Client: What is the starting design, and how does it sit on its target?

The target is a hemerythrin-like domain-containing protein from the Parcubacteria group, possibly just one domain of it: MMFLEWNDIYSVNIKEIDSQHKNLFSLINKVQFSDKDKPNTKEEINKILDEMNDYAIYHFDTEEKYFKQFNYPKEEEHNGRHREYRDLVKKITEELNTKSIEENISEISNFLKKWWLGHIQNEDMQYSDFLNKNGLY

The starting minibinder, 65 residues long: SSKYQEAIQETKDTMEEMAKGNPAAQQMADQIMKRYDELKKEGKSDEQLAFIMLLNLLLMMMIFN

Consultant: The structures and binding effects here, however plausible, are predictions and not measurements. The binder has three helices. The first runs along the target from I101 to L117, and the second lies near the target's N-terminus. The third sets a largely hydrophobic face among the target's helices, near residues such as L24, M52, Y85 and L112. This design is our initial reference, the best so far against which a mutant is compared.

Client: Does the binder mutation L55M weaken or strengthen the grip?

Consultant: Neither, the predicted grip is essentially unchanged. In helix 3, L55 rests against target V31 and I48. Methionine keeps those partners and also reaches L49, so one flexible hydrophobic side chain seems able to replace another here. The reference stays.

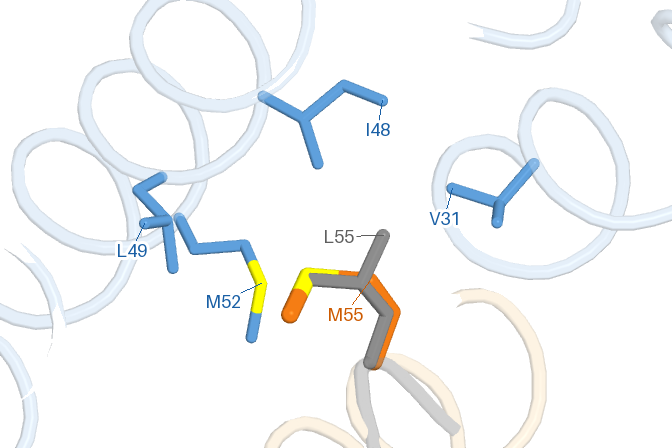
L55M beside target V31, I48, L49 and M52, with the old side chain gray, the new one orange and target residues blue. Dashes in these pictures mark polar contacts in a single prediction; some don't hold up in repeat predictions, and the text doesn't count them.

Client: Does the T14Y mutant bind less well than the reference?

Consultant: Yes, it is predicted to bind far less well. T14, in helix 1, touches target K113 and W116. Tyrosine adds L112 and hydrogen bonds to the target backbone at S109 and K113, but binder E6, E10 and D13 lose contacts along that same target helix. The bulky ring may disturb how the helices lie together. We keep threonine.

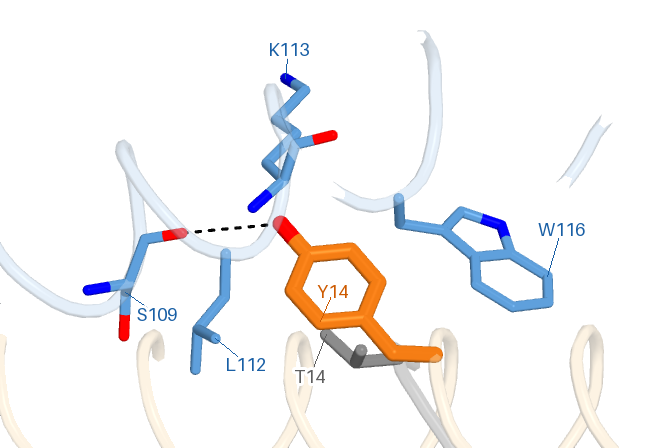
T14Y with target S109, L112, K113 and W116.

Client: Does Q48N retain less affinity?

Consultant: No, its computed affinity is about the same. Q48, in helix 3, hydrogen bonds to the backbone of target K38 and leans on P39. The shorter asparagine only grazes P39 and N40, suggesting that this link to the target loop is dispensable. The reference is unchanged.

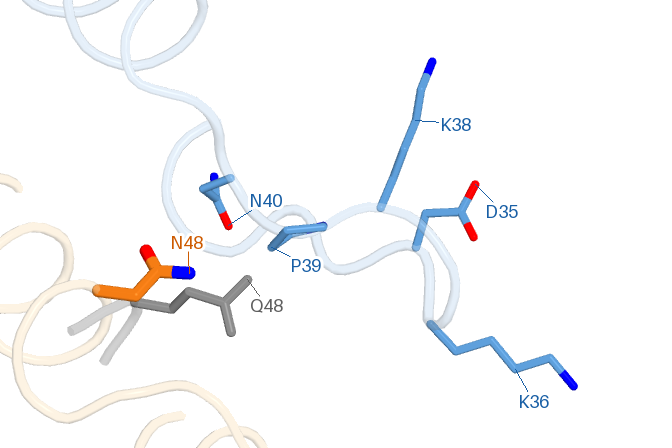
Q48N near target D35, K36, K38, P39 and N40.

Client: Does I63R weaken binding?

Consultant: Yes, sharply, in the prediction. Near the end of helix 3, I63 nestles against target H21, L24 and F25. Arginine finds no steady partner, and the binder adopts a different pose. A long, charged side chain probably cannot settle into that largely nonpolar patch, so isoleucine stays.

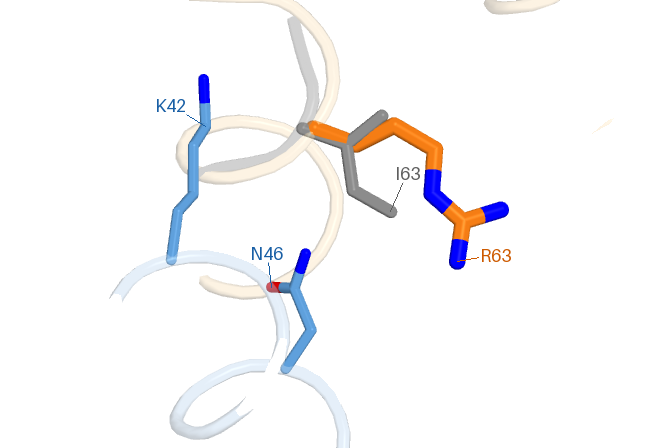
I63R with target K42 and N46, the reference binder laid onto the mutant's pose.

Client: Is the grip weaker or stronger with E10L?

Consultant: Neither, the modelled grip hardly moves. E10, in helix 1, lies against target S109 and N110 and forms a salt bridge with K113. Leucine keeps the packing without the bridge. That charge pair appears to contribute little overall, but there is no gain to carry forward.

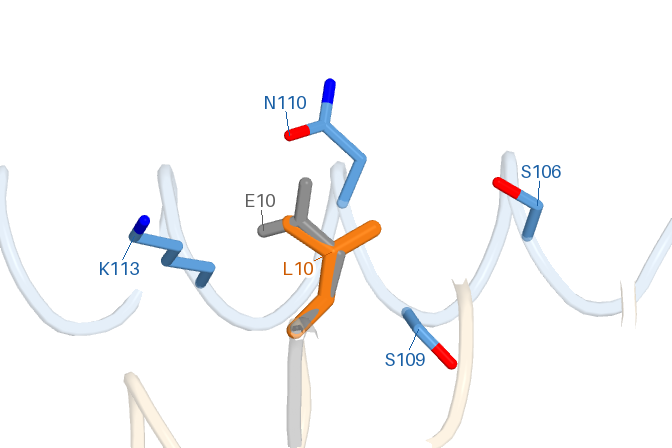
E10L with target S106, S109, N110 and K113.

Client: Does Y4D bind less well than the reference?

Consultant: Yes, predicted binding is far poorer. Y4, early in helix 1, covers target I101, E102 and I105 and hydrogen bonds to the E102 backbone. The mutant cannot be placed reliably, so its contacts are unknown. Plausibly, aspartate removes the hydrophobic cover while bringing a negative charge near E102. Tyrosine stays.

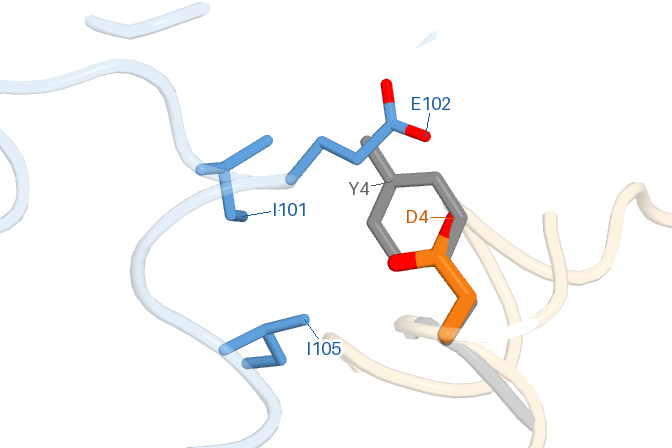
Y4D with target I101, E102 and I105, the mutant laid onto the reference pose.

Client: Does M18V hold less affinity?

Consultant: No, it is expected to hold about the same. Both side chains touch target W116 from helix 1, so a smaller hydrophobic residue apparently suffices. Elsewhere, binder D13 loses its salt bridge to target K113, while binder T11 gains a hydrogen bond to target S109. The reference stands.

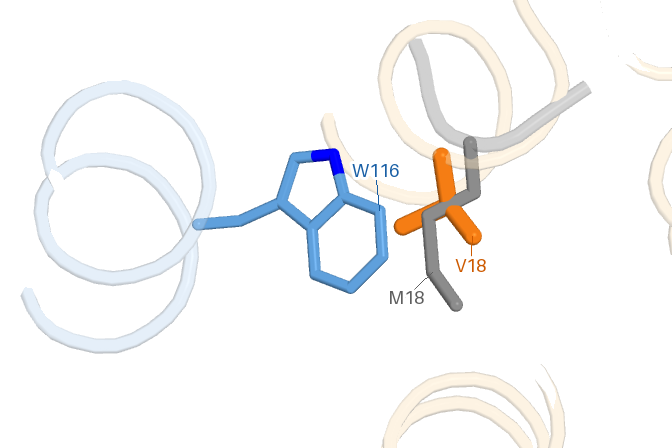
M18V beside target W116.

Client: Does N65Q weaken binding?

Consultant: No, it is predicted to strengthen it. N65, the binder's C-terminal residue, hydrogen bonds to target R81. Glutamine gives that up and lies against target W116 instead. Its extra methylene may let it reach the aromatic surface, though a few contacts disappear elsewhere and the explanation is tentative. This mutant becomes the reference.

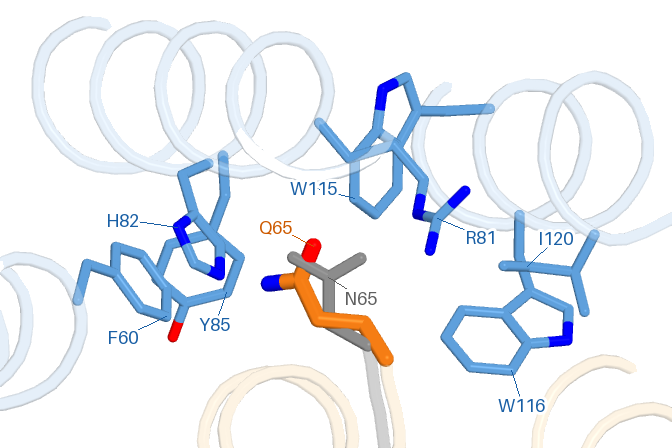
N65Q among target F60, R81, H82, Y85, W115, W116 and I120.

Client: Does L55N loosen or tighten the grip?

Consultant: It loosens the predicted grip greatly. In the current reference, L55 sits among target V31, I45, I48 and L49. With asparagine, no dependable binding arrangement emerges. Methionine was tolerated, so the likely trouble is a short, polar amide among side chains that offer it no hydrogen bonds. We keep leucine.

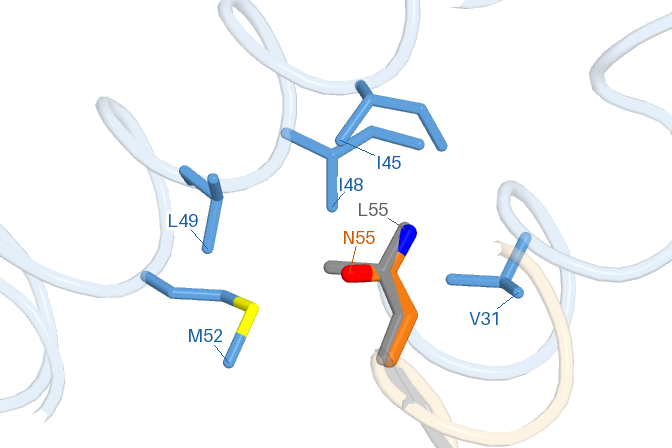
L55N with target V31, I45, I48, L49 and M52, the mutant laid onto the reference pose.

Client: Does N56T bind less well than the reference?

Consultant: No, it is computed to bind better. N56, in helix 3, hydrogen bonds to target Q32, whereas threonine here touches target F3. Binder I32 also meets target L4, and binder R35 bonds to the backbone of target M2. Threonine's methyl group may suit this fairly nonpolar N-terminal region. N56T joins N65Q in the reference.

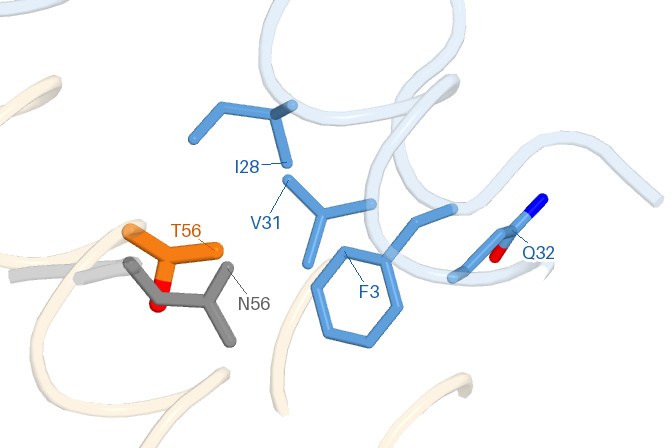
N56T with target F3, I28, V31 and Q32.

Client: Does A7K retain less affinity?

Consultant: Yes, far less, according to the prediction. A7, in helix 1, fits against target I105. Lysine merely brushes I105, S106 and S109, while binder E6 loses its hydrogen bond to target S106 and binder D13 its salt bridge to target K113. New hydrogen bonds from binder Q65 do not compensate. The space seems too tight for a long, charged residue, and alanine stays.

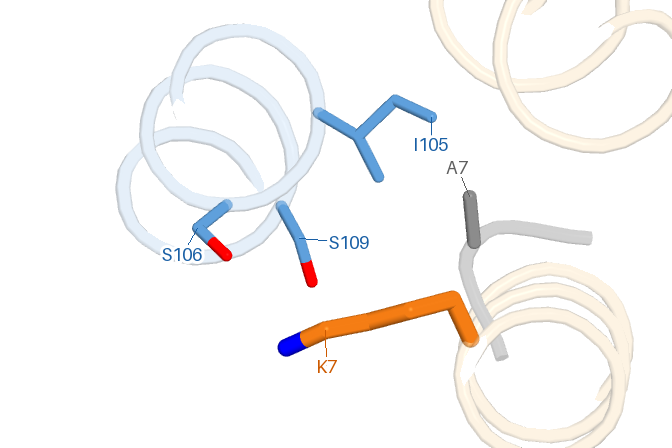
A7K with target I105, S106 and S109.

Client: Does L55Q weaken binding?

Consultant: Yes, predicted binding falls steeply. L55 contacts target I48 in this reference, and the glutamine mutant has no trustworthy pose. Glutamine is close to methionine in size yet fares like asparagine, which points to polarity, more than length, as the problem. Leucine remains.

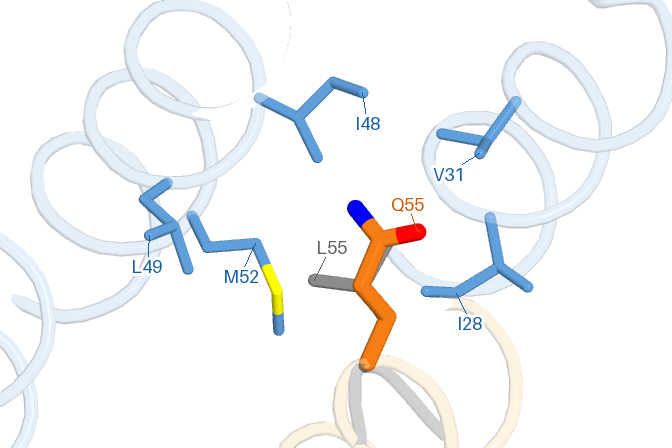
L55Q with target I28, V31, I48, L49 and M52, the mutant laid onto the reference pose.

Client: Do Q27K and L59V together weaken or strengthen the grip?

Consultant: Neither, the expected grip is about the same. In helix 2, lysine keeps Q27's contacts with target I9 and Y10. In helix 3, L59 touches target L4, L24, F25 and I28, while the smaller valine reaches only I28. Both changes may be harmless, or one may offset the other. Neither is carried forward.

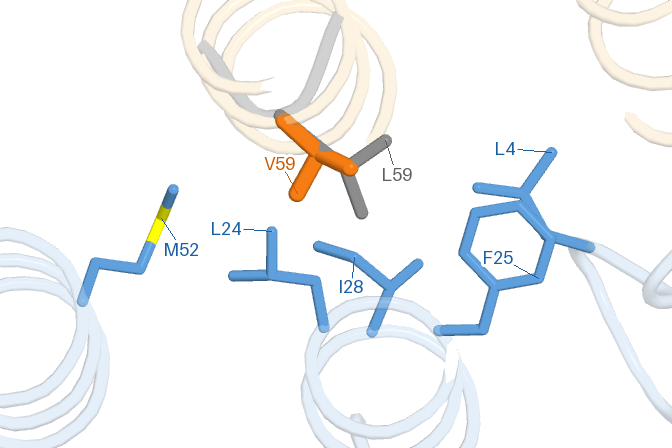
L59V with target L4, L24, F25, I28 and M52.

Client: Does the mutant with R35H and F51L bind less well than the reference?

Consultant: No, its predicted binding is better. R35, in helix 2, touches target F3 and hydrogen bonds to the M2 backbone. Histidine keeps F3, adds Q32 and F33, and hydrogen bonds to Q32. In helix 3, F51 contacts target I45 and I48, whereas leucine meets I45, L96, I101 and I105. A compact polar ring may suit the mixed surface, and a branched aliphatic chain the hydrophobic one, but neither mutation can be credited separately. Both enter the reference.

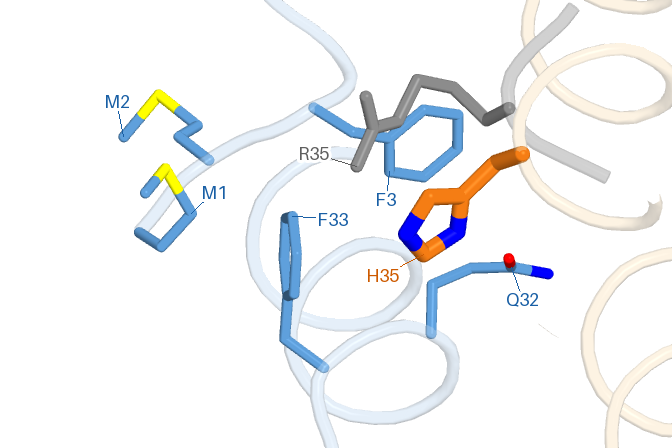
R35H with target M1, M2, F3, Q32 and F33.

Client: Does M61P hold less affinity?

Consultant: Yes, its modelled affinity is far lower. M61 lies against target L112, W115 and W116. Proline keeps the tryptophans and trades L112 for Y85, which hardly explains so large a drop. Proline lacks a backbone NH and tends to bend helices, so it probably distorts the end of helix 3. Methionine stays.

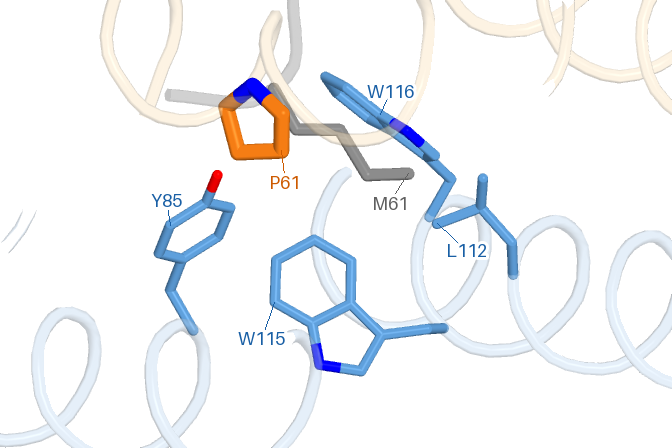
M61P with target Y85, L112, W115 and W116.

Client: Do I52V and F64W together weaken binding?

Consultant: Yes, they are predicted to weaken it. In helix 3, position 52 shifts from target Q32 to F33. F64 only skims target Y10, W116 and M125, and tryptophan similarly skims Y10, W116 and I120, so its extra bulk brings little contact. Binder Q27 and M28 also lose interactions with target Y10 and I28, respectively. The cost cannot be assigned to either mutation, and both are dropped.

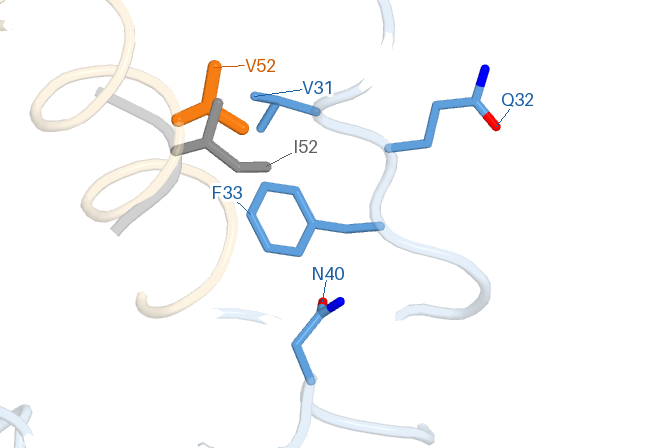
I52V with target V31, Q32, F33 and N40.

Client: Which design is best overall?

Consultant: The one carrying R35H, F51L, N56T and N65Q. Its predicted binding is far better than the starting design's, and its interface is modelled with confidence.

Its sequence: SSKYQEAIQETKDTMEEMAKGNPAAQQMADQIMKHYDELKKEGKSDEQLALIMLLTLLLMMMIFQ

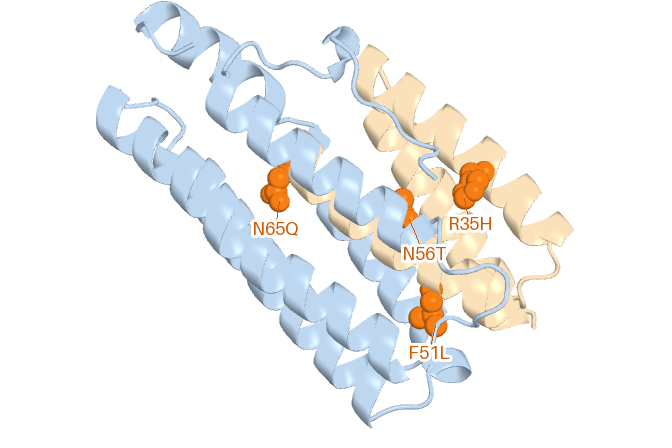
The whole final complex, with the target pale blue, the binder pale orange and side chains that differ from the start as orange spheres.

Client: What does this target want from a binder?

Consultant: The predictions favor an unbroken, hydrophobic helix 3. They support leucine or methionine at binder position 55, facing target V31, I48 and L49, isoleucine at 63 against target H21, L24 and F25, and methionine at 61 beside target W115 and W116. Binder L58 and M62 also make extensive contacts, though their importance is untested.

Along helix 1, they favor tyrosine at 4 over target I101 and I105, and small residues at 7 and 14. Binder positions 10, 18 and 48 look more forgiving, and individual salt bridges to target K113 seem expendable.

They also favor glutamine at 65, against target F60 and W116, and threonine at 56, which hydrogen bonds to target Q32 in the final design. Histidine at 35 and leucine at 51 are supported as a pair.

They argue against polar amides at 55, charged replacements like those at 4, 7 and 63, a bulky ring at 14, proline at 61, and I52V combined with F64W.